# Side-chain changes in a minibinder against a Salinicoccus IDEAL domain protein

## The starting design

The starting design was an 86-residue, three-helix minibinder set against a mostly helical IDEAL domain-containing protein from *Salinicoccus*. All structures and binding outcomes described here were computed, not measured at the bench.

Target sequence: MNMTKYRKDFIDYILFNYEFDDRVAVWILNFIKSHPTVSRNVVFRDEGTVDRKLRISDSGSASPTLLFEKGNTVTVDGEVIFHELNMNQEHTLFLHFNLSRHDARYQKMKSLETDMDSTLEQMGQEAVIRQIDEALDAKDHKRFIRLTEYLNQIK

Starting binder sequence: DEEKFDKAQELREEFIKKFRKLMKEMKKALAKAKNPKERRKIRKKSFEKMFKLIKSFKKKQKKVLGDDFSDEFLDALQELLKALKA

Predicted structure:
Amino acid sequence: MNMTKYRKDFIDYILFNYEFDDRVAVWILNFIKSHPTVSRNVVFRDEGTVDRKLRISDSGSASPTLLFEKGNTVTVDGEVIFHELNMNQEHTLFLHFNLSRHDARYQKMKSLETDMDSTLEQMGQEAVIRQIDEALDAKDHKRFIRLTEYLNQIK
Amino acid sequence: DEEKFDKAQELREEFIKKFRKLMKEMKKALAKAKNPKERRKIRKKSFEKMFKLIKSFKKKQKKVLGDDFSDEFLDALQELLKALKA
């Protein structure tokens, strides 16, 4: 099963274990889960300054059920949020669950997503460093400069 | 299936720890290398270990989680290593 299945299973877990005051939140989560393009562009994240973030809060929290932030726009309107998701299916969506209780599976999910992304990034950088070493060994000055500039850009 | 979900997360966590250890060992060995021939040898050895680890964990995931299980993270790492071995 791929990463999309993993995300779908986690959204199902959330829907099964938590209640939401606004039924539109359940509808949006099912849309995200079942849409082939939207579902593969979801990243679970609740920290940092990110663009295009949807926070979904369960009944036990003292927060609005839906909060969407994109650029300077902030909205809690489920129909506006759904429209944006449907019109921007291929863009990264940062999904934040604001839960009324500690959830160890959610915490591990977020930690693993961060660790997997970091590991891929570091290995990619090592791949570029190896190519820089090869350019030096071959005395390929133009390739060395191009690769060094690229490495500085992705660091 | 919550048990399979938890097991998949445990396998990924175990893999990441082992893979990062191999990366750290490679970086440490490269820092001690005195010439390009030594660095090439160290990288070749390290990439072979990483490739074997990925292959081993793909096998383990399929045995525990099902034959049609796939892991995009392991696939991405494997593609990077294939490019490096070329």
């Amino acid at each position: 099963m791929n990463m999309t299945k993993y995300r779908k299973d986690f959204i199902d877990y959330i829907l099964f274990n938590y209640e939401f005051d606004d039924r539109v939140a359940v509808w949006i989560l099912n849309f995200i889960k079942s849409h082939p393009t939207v579902s593969r562009n979801v990243v679970f994240r609740d920290e940092g300054t990110v663009d295009r973030k949807l926070r979904i809060s369960d009944s036990g929290s003292a927060s609005p059920t839906l909060l969407f932030e994109k650029g300077n726009t902030v909205t809690v309107d489920g129909e506006v949020i759904f429209h944006e998701l449907n019109m921007n299916q291929e863009h990264t969506l940062f999904l934040h669950f604001n839960l009324s209780r500690h959830d160890a599976r959610y915490q591990k999910m977020k930690s693993l997503e961060t660790d997997m992304d970091s590991t891929l990034e570091q290995m990619g950088q090592e791949a570029v460093i190896r190519q820089i070493d090869e350019a030096l060994d071959a005395k390929d000055h133009k390739r060395f400069i191009r690769l060094t500039e690229y490495l500085n850009q992705i660091k | 299936d919550e048990e399979k979900f938890d097991k998949a997360q445990e396998l990924r966590e175990e893999f990441i720890k082992k893979f990062r250890k191999l990366m750290k060992e490679m970086k440490k060995a490269l820092a001690k290398a005195k010439n390009p021939k030594e660095r090439r040898k160290i990288r070749k050895k390290s990439f072979e270990k990483m490739f074997k680890l990925i292959k081993s964990f793909k096998k383990k995931q399929k045995k525990v989680l099902g034959d049609d299980f796939s892991d995009e993270f392991l696939d991405a790492l494997q593609e990077l290593l294939k490019a490096l071995k070329a």

The binder's first helix ran from target Tyr6 and Arg105 along to Glu126. Its third helix laid hydrophobic side chains on target Met116, Leu120 and Met123, while its second formed salt bridges to target Asp133. Each round altered the best design so far, called the parent.

## The target's N-terminus and hydrophobic center

Round 1 introduced Leu65Tyr, and the resulting complex was predicted to be tighter than the parent's. The leucine, in helix 2, had made no steady contact. Tyrosine packed against target Lys5 and Tyr6 and hydrogen-bonded to Asp9, suggesting that its longer reach and hydroxyl suited this partly polar patch. Binder Gln61 also replaced Gln9 as the hydrogen-bond partner of target Tyr6. This design became the parent.

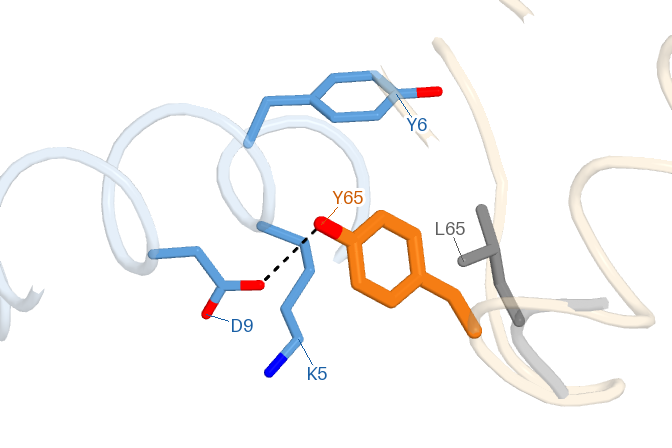
Leu65Tyr beside target Lys5, Tyr6 and Asp9, with the old binder overlaid on the new pose, the old side chain gray, the new one orange and target residues blue. Throughout, dashed lines are the polar contacts of just the one model drawn; the text goes by what most predictions agree on, which may be fewer bonds.

Round 2 combined Met50Ala and Glu72Trp, and the predicted outcome was a large loss of binding. Alanine gave up the methionine's contact with target Met123. Tryptophan, in helix 3, kept target Met3 and added Met116 and Leu120, but binder Arg20 and Gln61 lost hydrogen bonds. Either lost packing or the bulky ring could have been responsible. The parent was kept.

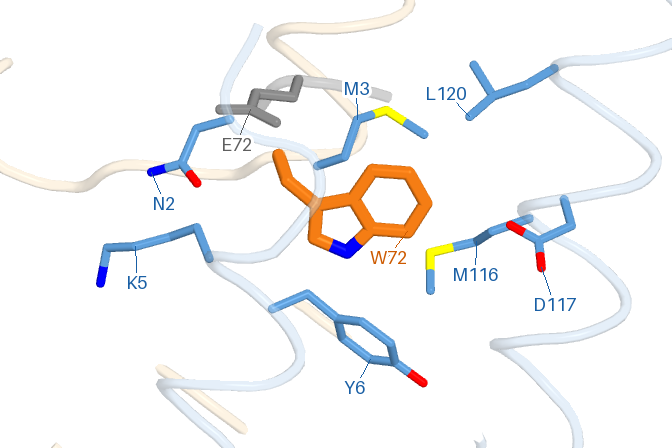
Glu72Trp near target Met3, Met116 and Leu120, with the old binder overlaid on the new pose.

In round 3, Leu77Asn compromised predicted affinity and was rejected. Leucine had touched target Leu120 and Met123, whereas asparagine reached only Leu120. The binder shifted, and its Met23 also left target Met123. A polar amide was probably a poor match for this hydrophobic surface.

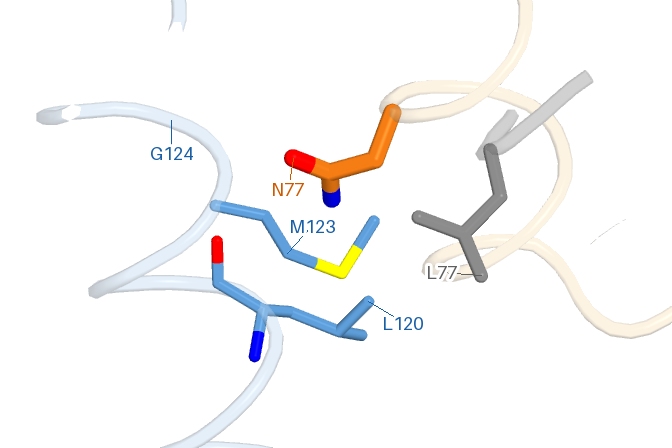
Leu77Asn with target Leu120, Met123 and Gly124.

In round 4, Ile16Phe and Glu72Asp together boosted predicted binding. Phenylalanine, in helix 1, kept the isoleucine's contacts with target Asp115 and Met116 and extended to Leu112. The shorter acid at position 72 touched target Met1 instead of Met3, and binder Gln9 gained packing on target Lys108 and Met109. The ring plausibly covered the surface better, although neither change was tested alone. Both entered the new parent.

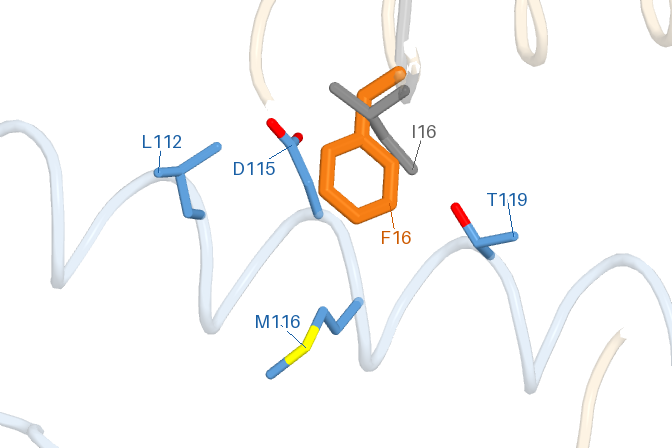
Ile16Phe with target Leu112, Asp115, Met116 and Thr119.

## Along the binder's first helix

Round 5 brought Gln9Ile, which diminished predicted binding and was dropped. Isoleucine touched the same target residues as glutamine (Lys108, Met109 and Leu112), but nearby binder Glu13 lost its salt bridge to Lys108. A polar side chain may have been better suited to the edge of that lysine.

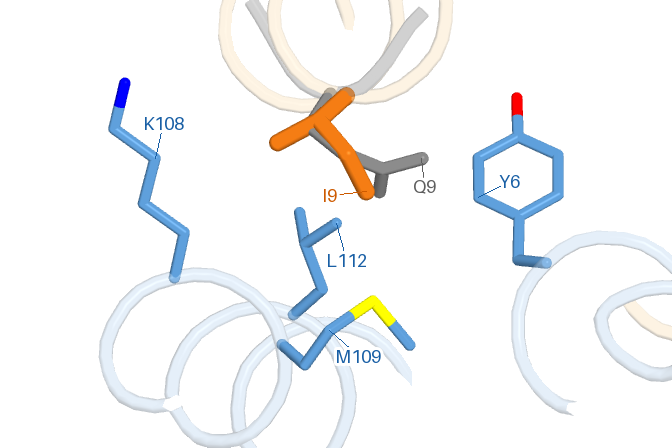
Gln9Ile with target Tyr6, Lys108, Met109 and Leu112.

Round 6 paired Gln9Met with Phe19His, giving a complex likely to be far looser than the parent's. Methionine traded target Met109 for Tyr6. Histidine kept target Thr119 but exchanged Met123 for Gln122, and binder Met23 lost both of those latter residues. Poorer hydrophobic cover of target Met123 may have contributed. Neither change was retained.

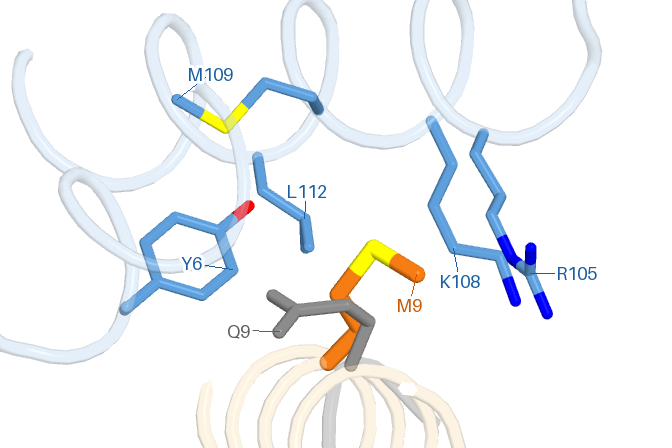
Gln9Met with target Tyr6, Arg105, Lys108, Met109 and Leu112.

For Lys27Arg in round 7, the predicted outcome was no real change in binding. Lysine had only grazed target Gln122 and Glu126, whereas arginine formed a hydrogen bond and a salt bridge with them, respectively. Such bonds often add little where water competes for the same groups. The parent stayed.

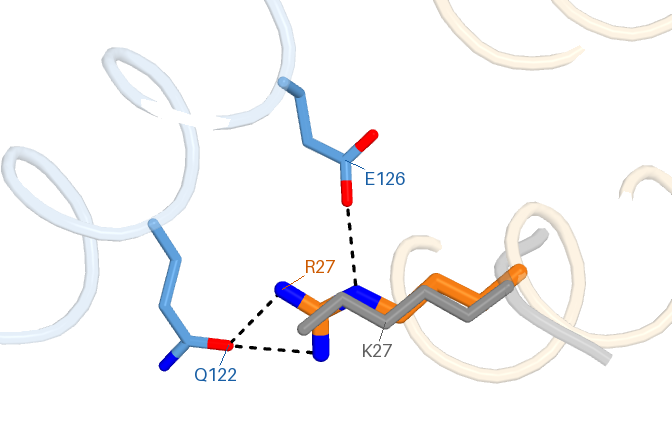
Lys27Arg with target Gln122 and Glu126.

## The two ends of the interface

In round 8, Pro36Leu with Ala76Glu spared predicted affinity without improving it, and neither was adopted. Leucine, at the start of helix 2, added target Asp133 to the proline's contact with Asp137. Glutamate reached target Leu120, which alanine had not steadily touched. Each new contact paired a nonpolar side chain with an acidic one, which may explain the lack of benefit.

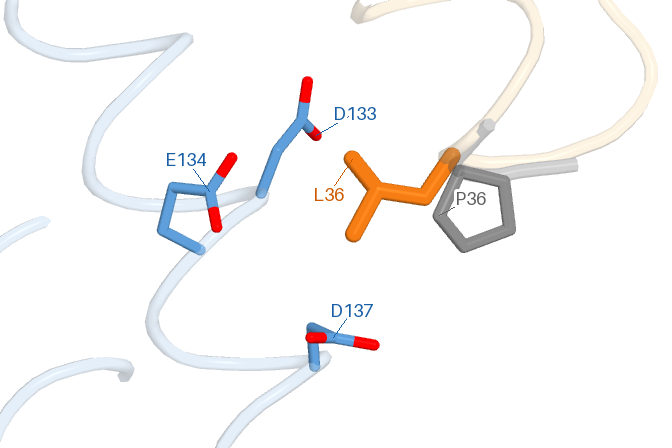
Pro36Leu with target Asp133, Glu134 and Asp137.

In round 9, Asp72Pro sharply reduced predicted binding and was discarded. Proline touched target Met3 rather than Met1, while binder Gln9 lost target Met109 and binder Leu81 lost target Met123. Because proline restricts the backbone and lacks an amide hydrogen, it may have disturbed the start of helix 3.

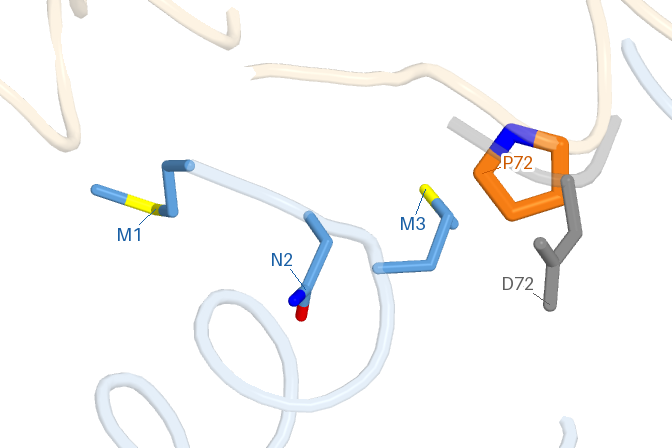
Asp72Pro with target Met1, Asn2 and Met3.

Round 10 tested Phe5Leu with Pro36Leu, and predicted binding was diminished. Phenylalanine had nestled among target Asp9, Phe10, Arg105 and Met109; leucine lay against Tyr6 and Tyr13 instead. Binder Gln61 and Tyr65 lost their hydrogen bonds. Leu36 made the same contacts as in round 8, so the missing ring was the likelier cause. The parent was unchanged.

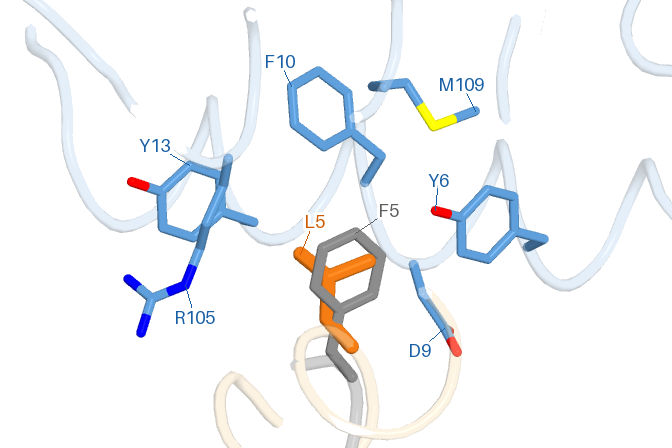
Phe5Leu with target Tyr6, Asp9, Phe10, Tyr13, Arg105 and Met109.

## Contacts along the target's Lys108 to Asp137 stretch

With Glu13Gln, in round 11, the complex was likely no different in strength from the parent's. Glutamine gave up the salt bridge to target Lys108 but still packed on it, and added Leu112. That bridge therefore seemed dispensable, and its loss was unlikely to explain round 5 by itself. Glu13 was kept.

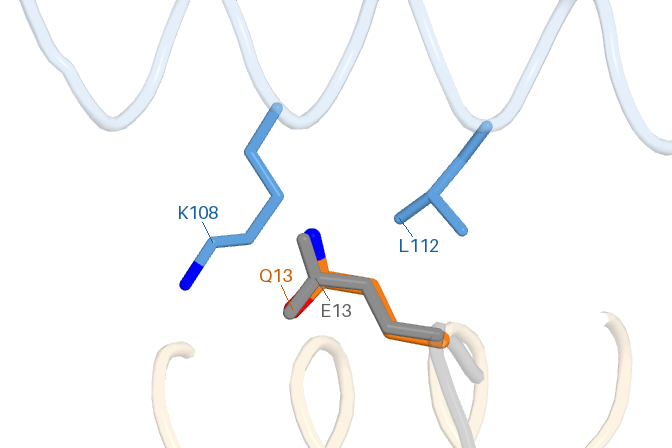
Glu13Gln with target Lys108 and Leu112.

Round 12 made Ala83Lys, with no real change expected in binding, and it was not adopted. Alanine, near the end of helix 3, had hardly met target Arg130. The new hydrogen bond to that residue used the binder's backbone, so the lysine side chain apparently offered little.

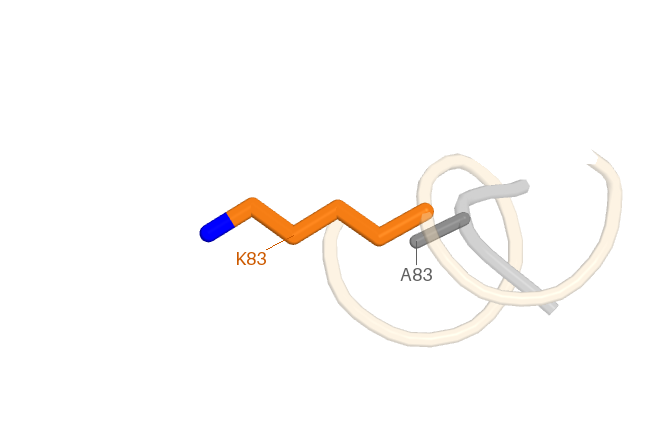
Ala83Lys, with no target residue near enough to be drawn.

In round 13, Gln9Met alone compromised predicted affinity and was rejected. Methionine kept the glutamine's contacts with target Lys108, Met109 and Leu112, so local contacts did not explain the loss. Both hydrophobic replacements had now fared worse than glutamine. The decline was smaller than in round 6, implying that Phe19His had added a cost there.

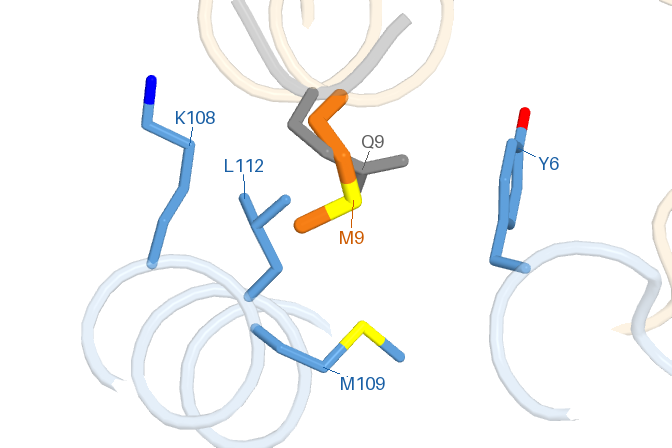
Gln9Met with target Tyr6, Lys108, Met109 and Leu112.

In round 14, Met23Leu with Pro36Leu did not appreciably alter predicted binding, and the parent remained. Leu23 kept target Gln122 but lost Met123, while Leu36 again added target Asp133. Other binder residues still covered Met123, perhaps making this contact expendable.

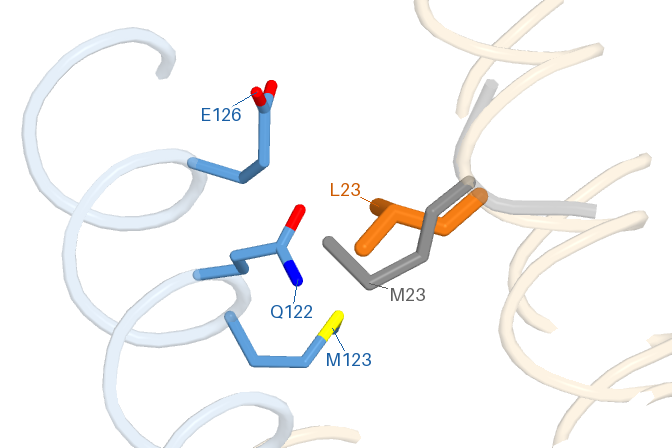
Met23Leu with target Gln122, Met123 and Glu126.

Round 15 combined Pro36Gln and Phe57Leu; predicted binding was preserved, and neither was carried forward. Glutamine reached target Asp133 and Asp137, just as leucine had. Position 57, in helix 2, lost only a glancing contact with target Tyr6. Both sites appeared tolerant.

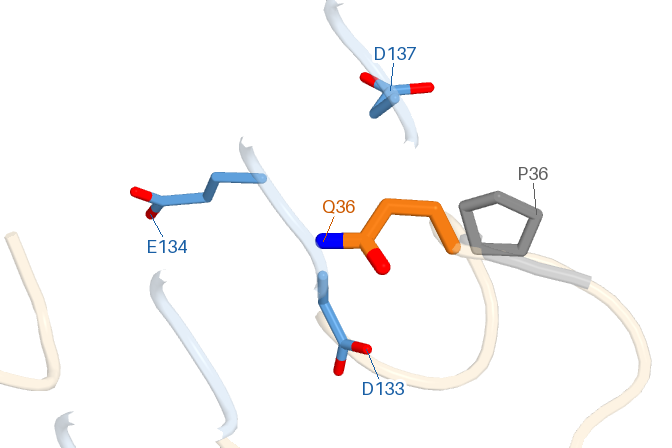
Pro36Gln with target Asp133, Glu134 and Asp137.

Round 16 joined Phe16Met to Met26Ile, yielding a complex likely looser than the parent's. Met16 kept target Asp115 and Met116 but exchanged Leu112 for Thr119, and isoleucine lost position 26's contact with target Glu126. This was consistent with a useful ring at position 16, though either change could have been responsible. Both were discarded.

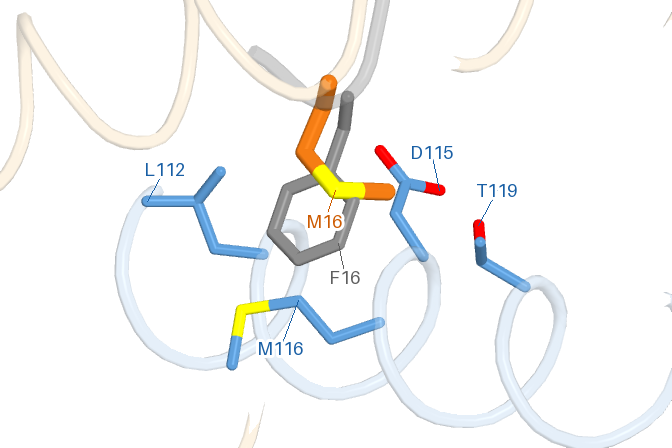
Phe16Met with target Leu112, Asp115, Met116 and Thr119.

## What the target asks of a binder

The best design came from round 4 and carried Ile16Phe, Leu65Tyr and Glu72Asp. It was predicted to bind far better than the starting design, with a confidently modelled interface.

Final binder sequence: DEEKFDKAQELREEFFKKFRKLMKEMKKALAKAKNPKERRKIRKKSFEKMFKLIKSFKKKQKKVYGDDFSDDFLDALQELLKALKA

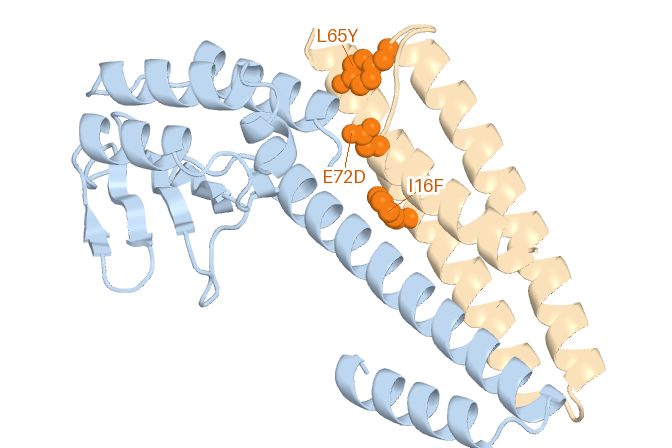
The final complex, with the target pale blue, the binder pale orange and the side chains that differ from the start as orange spheres.

The predictions favored tyrosine at binder position 65, pairing ring packing on target Lys5 and Tyr6 with a hydrogen bond to Asp9. They also favored leucine at 77 by target Met123 and glutamine at 9 by target Lys108. Paired changes gave less direct support for phenylalanine at 5, 16 and 19, against target Phe10, Leu112 and Met123 respectively, for methionine at 50, and for a small acid at 72.

Extra polar contacts from binder positions 27, 36 and 83 brought no predicted gain. The changes to avoid were polar residues facing target Met123, isoleucine or methionine at binder position 9, and proline at 72.